# Designing a minibinder against acylphosphatase

The target is acylphosphatase: MENNSQDTALIRRRLLISGRVQGVWFRDSCSAQARENGVFGWVRNTPNGAVEAVFEGAPEDVERLIEWSKSGPTHAVVESVEVEIEEHEGLSEFWIK

The starting binder is: LEELHPTVRKIAELSADAAIAFLKAKIRRLERSGSPDDVGDLAYARMLLSEVKRIRRRRRAAQ

Here is the predicted structure of the unmutated complex.
Amino acid sequence: MENNSQDTALIRRRLLISGRVQGVWFRDSCSAQARENGVFGWVRNTPNGAVEAVFEGAPEDVERLIEWSKSGPTHAVVESVEVEIEEHEGLSEFWIK
Amino acid sequence: LEELHPTVRKIAELSADAAIAFLKAKIRRLERSGSPDDVGDLAYARMLLSEVKRIRRRRRAAQ
Repeated sequence: MENNSQDTALIRRRLLISGRVQGVWFRDSCSAQARENGVFGWVRNTPNGAVEAVFEGAPEDVERLIEWSKSGPTHAVVESVEVEIEEHEGLSEFWIK
Repeated sequence: LEELHPTVRKIAELSADAAIAFLKAKIRRLERSGSPDDVGDLAYARMLLSEVKRIRRRRRAAQ
């Protein structure tokens, strides 16, 4: 199993996405990207103007979505993406909170 | 403009009327929501609607 430990491990990442990221349909766009990539979790606006998300899935899929989050949709201006590692919970949907 | 949100752009490339209908439905949902979190998204949807209507007018005038 050590040879293939990354192939079957599911991961969970929490993102805090900062910049001009609210009011540009970031949540809608993120949800569409997550579904396209088979990633589960959720996305929400924070009171202080950021977007917070949780992504669960295969490492490659989650990393692709994190990379997308660094740009976001057309009118977003993403200034930073902070990523925290969390224990996988087994989510099976993606929703906008 | 071609700087539309990708979802709206994809629909508008097929039909400006379809994109307008999509945006009107989105606006109705956001208005019914009443959430302060949706104020920015609602304003953005209205801007996109105005832009697609302008594109439709220009396409019709060019024909």

Every structure and binding outcome here is a computer prediction, and none has been measured.

## The aspartates facing target R27

Q: How would you characterise the effect of the binder mutation D38Y on binding?

A: Neutral: predicted binding is about the same. The binder's D38, on helix 3, forms a salt bridge with target R27, whereas tyrosine packs against that arginine. One contact may compensate for the other. The starting design remains the incumbent, the best so far, on which each variant is built and against which it is judged.

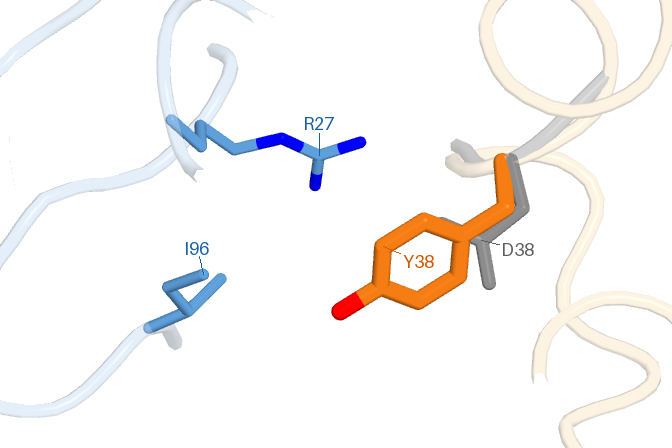
D38Y beside target R27 and I96, with the old side chain in gray, the new one in orange and target residues in blue. Dashes in these pictures mark polar contacts in a single prediction; the text counts only contacts that most of the models share.

Q: What happens to binding in the D41Y variant?

A: It is predicted to fall sharply. The binder's D41 packs against target W25, hydrogen-bonds to its backbone and forms a salt bridge with target R27. With tyrosine, no reliable bound arrangement emerges. A bulky, neutral ring probably cannot replace a compact carboxylate here.

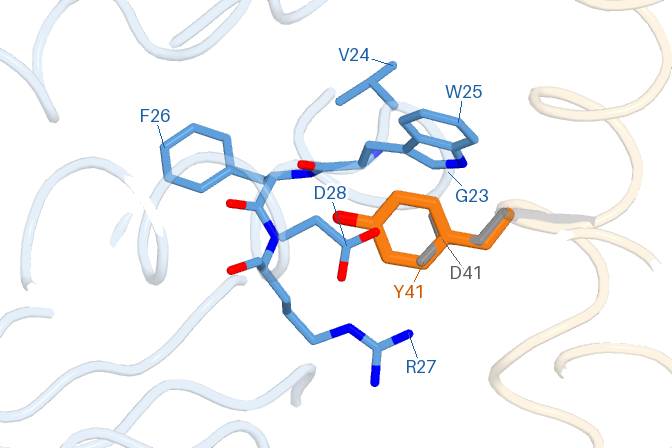
D41Y overlaid on the incumbent's pose, with target residues G23 through D28.

## Around target W25 and H75

Q: Can you tell whether E3D+L23Y+A45S damages the interface?

A: Yes, predicted binding suffers badly, and the binder's placement becomes uncertain. Its E3 only grazes target T74 and H75, while its L23 and A45 both lie against target W25. Larger, more polar side chains might disturb the fit around that ring, but the mutations cannot be judged separately.

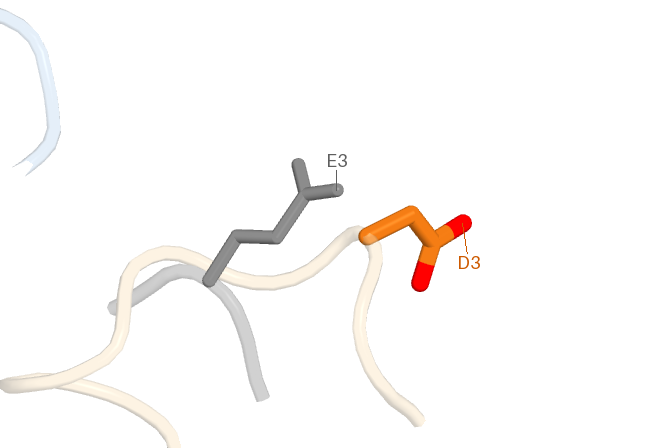
E3D overlaid on the incumbent's pose, with no target residue near enough to draw.

Q: What do you predict Y44Q does to complex formation?

A: The complex is predicted to be strongly disfavoured. The binder's Y44 rests on target G23, V24, W25 and H75, and hydrogen-bonds to that histidine. Glutamine yields no convincing complex, presumably because it can offer hydrogen bonds but no broad aromatic face.

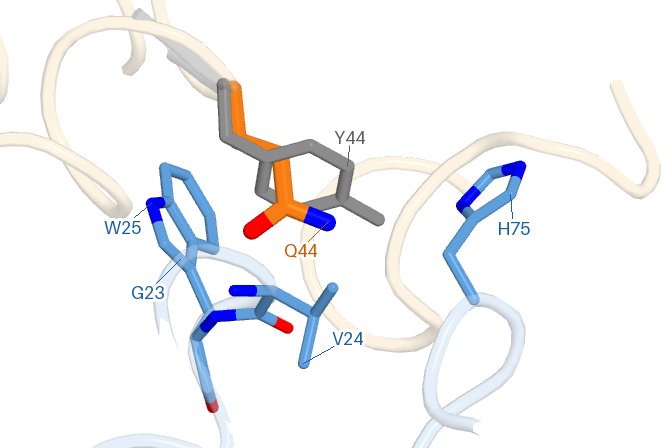
Y44Q overlaid on the incumbent's pose, with target G23, V24, W25 and H75.

Q: How would you describe the effect of L48N?

A: Very unfavourable for predicted binding. The binder's L48 supplies a hydrophobic surface for target W25, and with asparagine there is no dependable docked structure. A polar amide is probably a poor partner for this part of the indole ring.

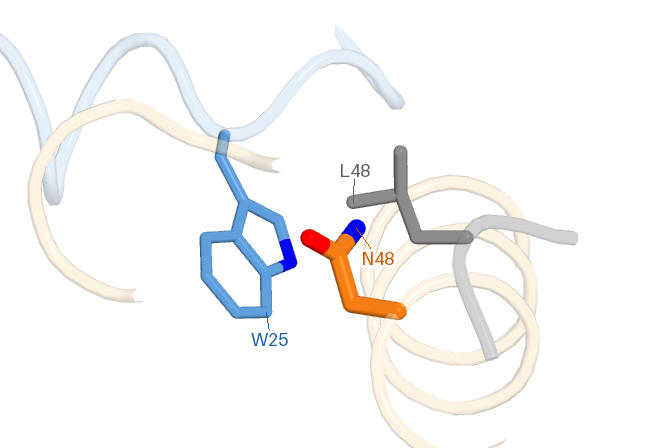
L48N beside target W25.

Q: What happens to binding with A45G?

A: It is predicted to rise sharply, and this variant becomes the incumbent. The binder's alanine presses on target W25, whereas glycine hardly reaches it. Binder F22 also loses its packing on that ring, and binder D41 ends up near the like-charged target D28. These changes do not explain the gain, though removing the methyl group may let helix 3 settle more comfortably against the target.

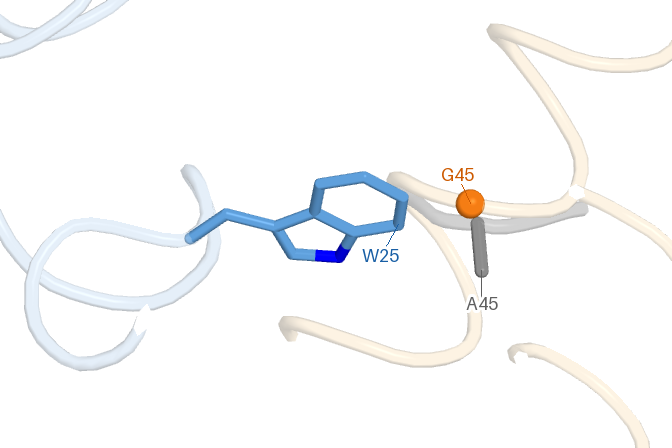
A45G beside target W25.

## The binder's N-terminal region and helix 3

Q: Would you say E3F+T7F+M47W damages the interface?

A: No, it is predicted to benefit binding, and all three mutations join A45G in the incumbent. The binder's T7 has no lasting contact, but F7 reaches from helix 1 to target W25, D28, S29 and A32. Binder W47 packs against target H75, which methionine only brushes, and position 3 keeps its backbone hydrogen bond to that histidine. The added aromatic packing plausibly helps, although no single mutation can take the credit.

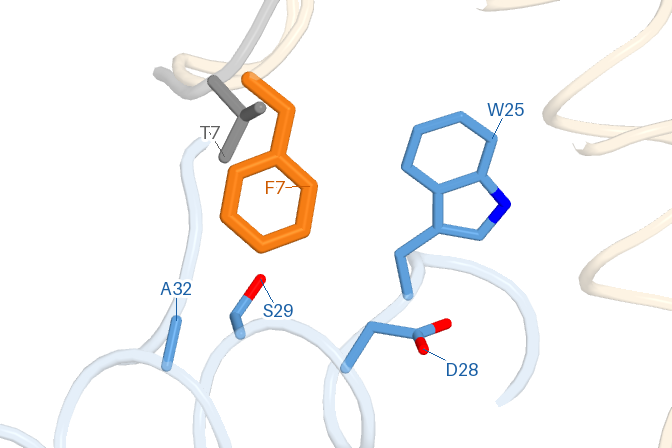
T7F with target W25, D28, S29 and A32.

Q: What is your prediction for complex formation with H5L?

A: It is computed to be strongly disfavoured. The binder's loop residue H5 packs against target W25 and hydrogen-bonds to target S29. Leucine touches target W25 and P73 but cannot make that bond. Binder F3 also loses its backbone bond to target H75, and binder V8 its contact with target W25, suggesting that histidine positions this whole segment.

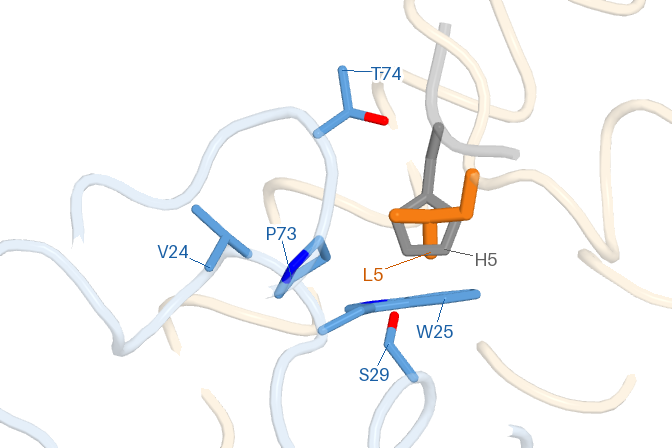
H5L with target V24, W25, S29, P73 and T74.

Q: How would you characterise the effect of F7L+D37S+G40L?

A: Unfavourable: predicted binding suffers. Of the target residues under F7, leucine retains only D28. Binder position 37 trades a backbone hydrogen bond to target R27 for contacts with target N45, while position 40 still only skims target G23. Binder H5 gains a bond to the backbone of target W25, but binder V8 leaves that residue, and binder D41 loses bonds to the backbone of target V24 and W25. Together, the losses seem to outweigh the gains.

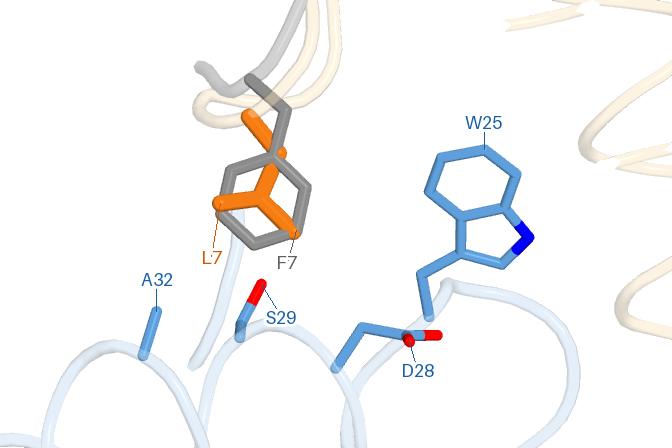
F7L with target W25, D28, S29 and A32.

Q: What happens to binding in the H5Y+D38H+Y44F variant?

A: It is expected to drop steeply, and no trustworthy pose is found. The mutations remove the histidine that bonds to target S29, the charge that pairs with target R27 and the tyrosine hydroxyl available to target H75. Losing these polar groups together may be the cause, but their shares are unknown.

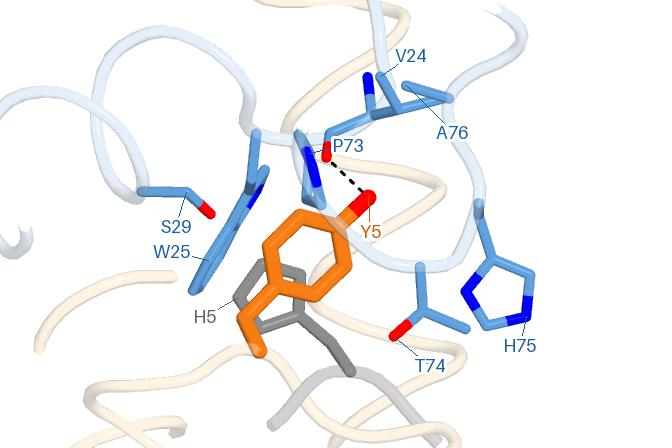
H5Y with nearby target residues, including W25, S29, P73 and H75.

## The helices enclosing target W25

Q: Can you tell whether V8F+F22R+L48G harms the interface?

A: Yes, modelled binding suffers greatly. Binder position 8 still packs against target W25, but G48 loses leucine's contact with it, and R22 loses the faint touch of F22. Binder F7 also comes away from target D28, S29 and A32. A thinner hydrophobic lining would be consistent with L48N, though the other mutations may contribute.

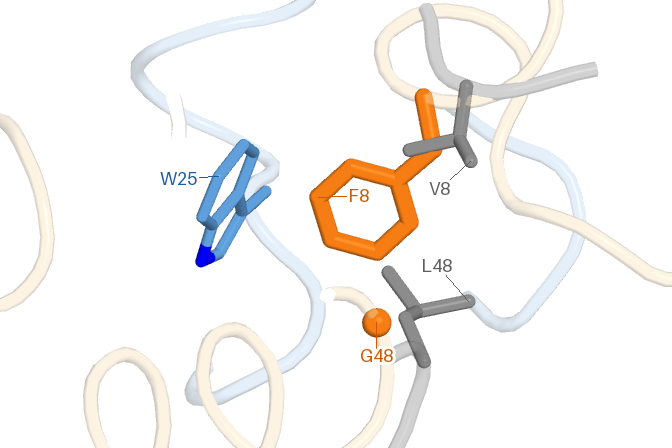
V8F and L48G around target W25.

Q: What do you expect K26A to do to complex formation?

A: The complex is predicted to be heavily disfavoured. From helix 2, the binder's K26 lies against target W25 and forms a salt bridge with target D28. Alanine has neither the reach nor the charge, which may be why the binder finds no clear seat.

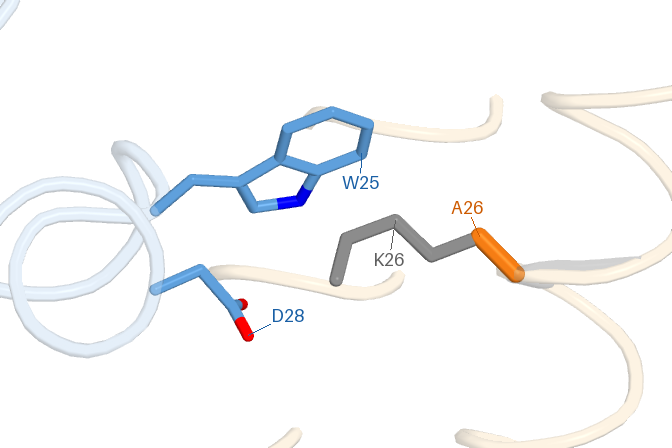
K26A overlaid on the incumbent's pose, with target W25 and D28.

Q: How would you describe the effect of Y44W?

A: Strongly unfavourable for predicted binding, with the docking left in doubt. Tryptophan is aromatic, but it is larger and places its hydrogen-bond donor differently. Taken with Y44Q, this suggests that the surface formed by target G23, V24, W25 and H75 suits tyrosine's particular shape.

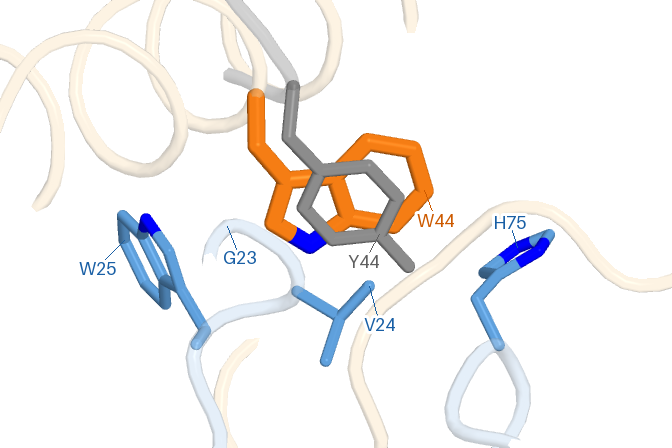
Y44W with target G23, V24, W25 and H75.

Q: Where does binding go with G45I?

A: Far down, according to the prediction. The binder's G45 sits at the very edge of contact with target W25, and isoleucine there gives no credible complex. Since glycine also outperforms alanine, a branched side chain probably crowds the ring.

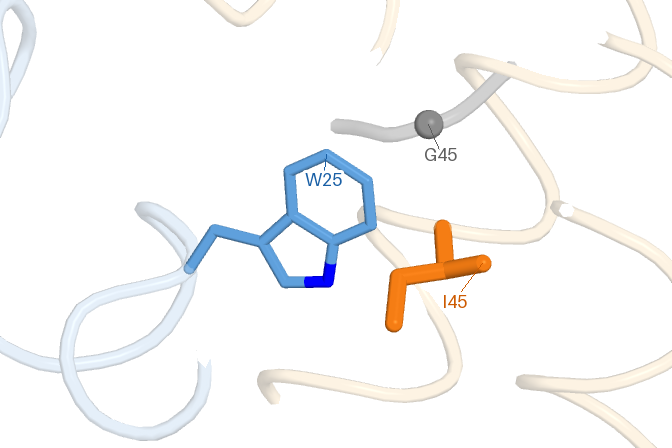
G45I beside target W25.

## Around target R27, D28 and S29

Q: Would you say F3H+F7M+D38T damages the interface?

A: Yes, predicted binding is much weaker. Binder H3 keeps the backbone bond to target H75, but M7 reaches only target D28, and T38 gives up the salt bridge to target R27. Binder D41 loses its bonds to the backbone of target V24 and W25. The variant containing F7L shows similar losses at positions 7 and 41, hinting that the phenyl ring matters, though neither variant isolates it.

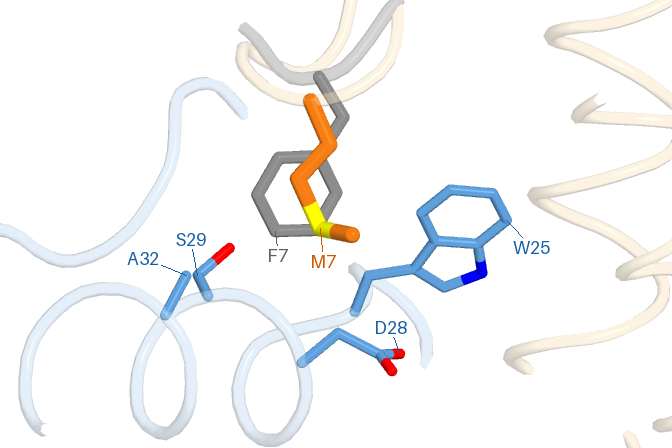
F7M with target W25, D28, S29 and A32.

Q: What do you predict for complex formation with H5I+K26I+D41Y?

A: It is computed to be strongly disfavoured, with no well-defined binding mode. The variant removes the binder's polar side-chain links to target S29 and D28, along with the salt bridge from D41 to target R27. D41Y alone is very damaging in the starting design, so it may be enough to account for this.

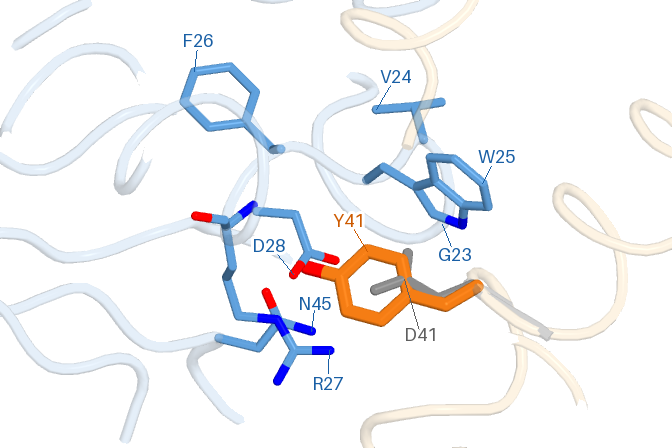
D41Y overlaid on the incumbent's pose, with target G23 through D28 and N45.

Q: How would you characterise the effect of D37E?

A: Unfavourable: modelled binding weakens. Binder position 37 keeps its charge and its backbone hydrogen bond to target R27, and adds one to target N45. The contacts leave the decline unexplained, a reminder that an extra hydrogen bond need not improve a design.

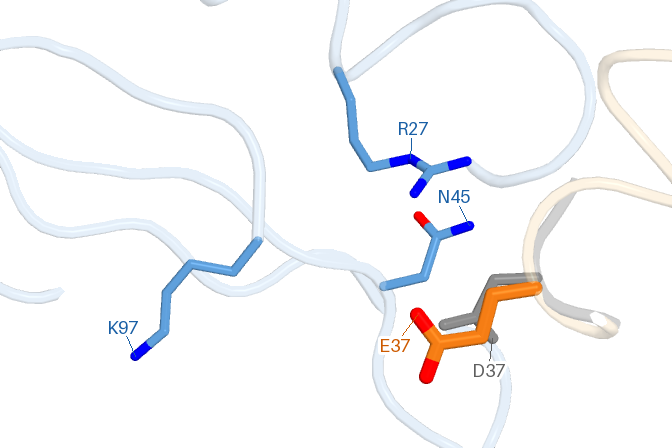
D37E with target R27, N45 and K97.

## Binder helix 1

Q: What happens to binding in the I11K variant?

A: It is predicted to go up, and the mutation is kept. Neither isoleucine nor lysine at binder position 11 makes sustained contact with the target. The effect may be indirect, through helix 1 or overall charge.

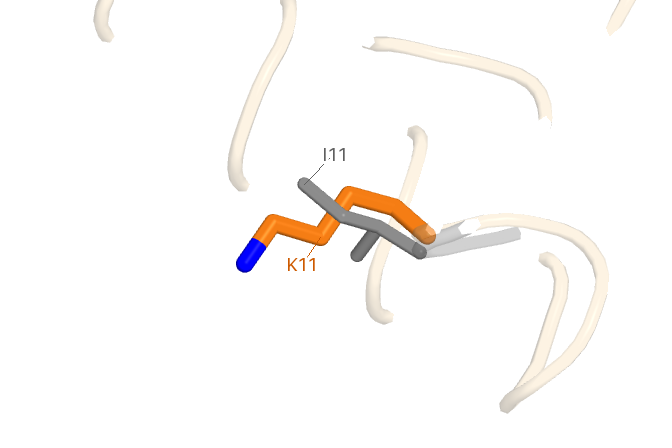
I11K, with no target residue near enough to draw.

## What the target wants from a binder

The best design overall carries E3F+T7F+I11K+A45G+M47W. It has a confidently modelled interface and is predicted to bind far better than the start.

Its sequence is: LEFLHPFVRKKAELSADAAIAFLKAKIRRLERSGSPDDVGDLAYGRWLLSEVKRIRRRRRAAQ

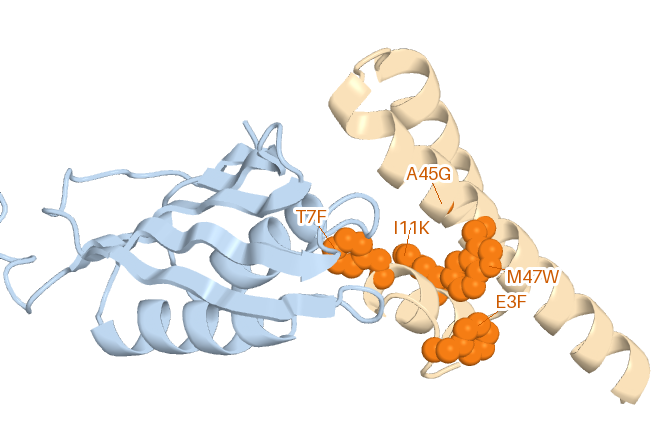
The whole final complex, with the target in pale blue, the binder in pale orange and side chains that differ from the start as orange spheres.

The predictions favour a fitted pocket around target W25, lined by binder H5, F7, V8, F22, L23, K26, D41, Y44 and L48. Binder position 48 does best with its hydrophobic leucine, position 44 with tyrosine, and position 45 with glycine, which apparently leaves the ring room.

Around that pocket, they favour side chains that combine packing with a polar bond: binder H5 to target S29, K26 to target D28, Y44 to target H75, and D41 to target R27 and the backbone of target V24 and W25. Aromatics at binder positions 7 and 47 extend the packing, though their benefit is seen only jointly with E3F. Binder position 37 prefers aspartate to glutamate, position 38 tolerates tyrosine in the starting design, and position 11 prefers lysine to isoleucine without any steady contact.

The predictions argue against bulk at binder positions 41 and 45, a polar residue at 48, and stripping the polar groups from H5 or K26. Even swaps that look conservative, such as Y44W and D37E, cost predicted binding.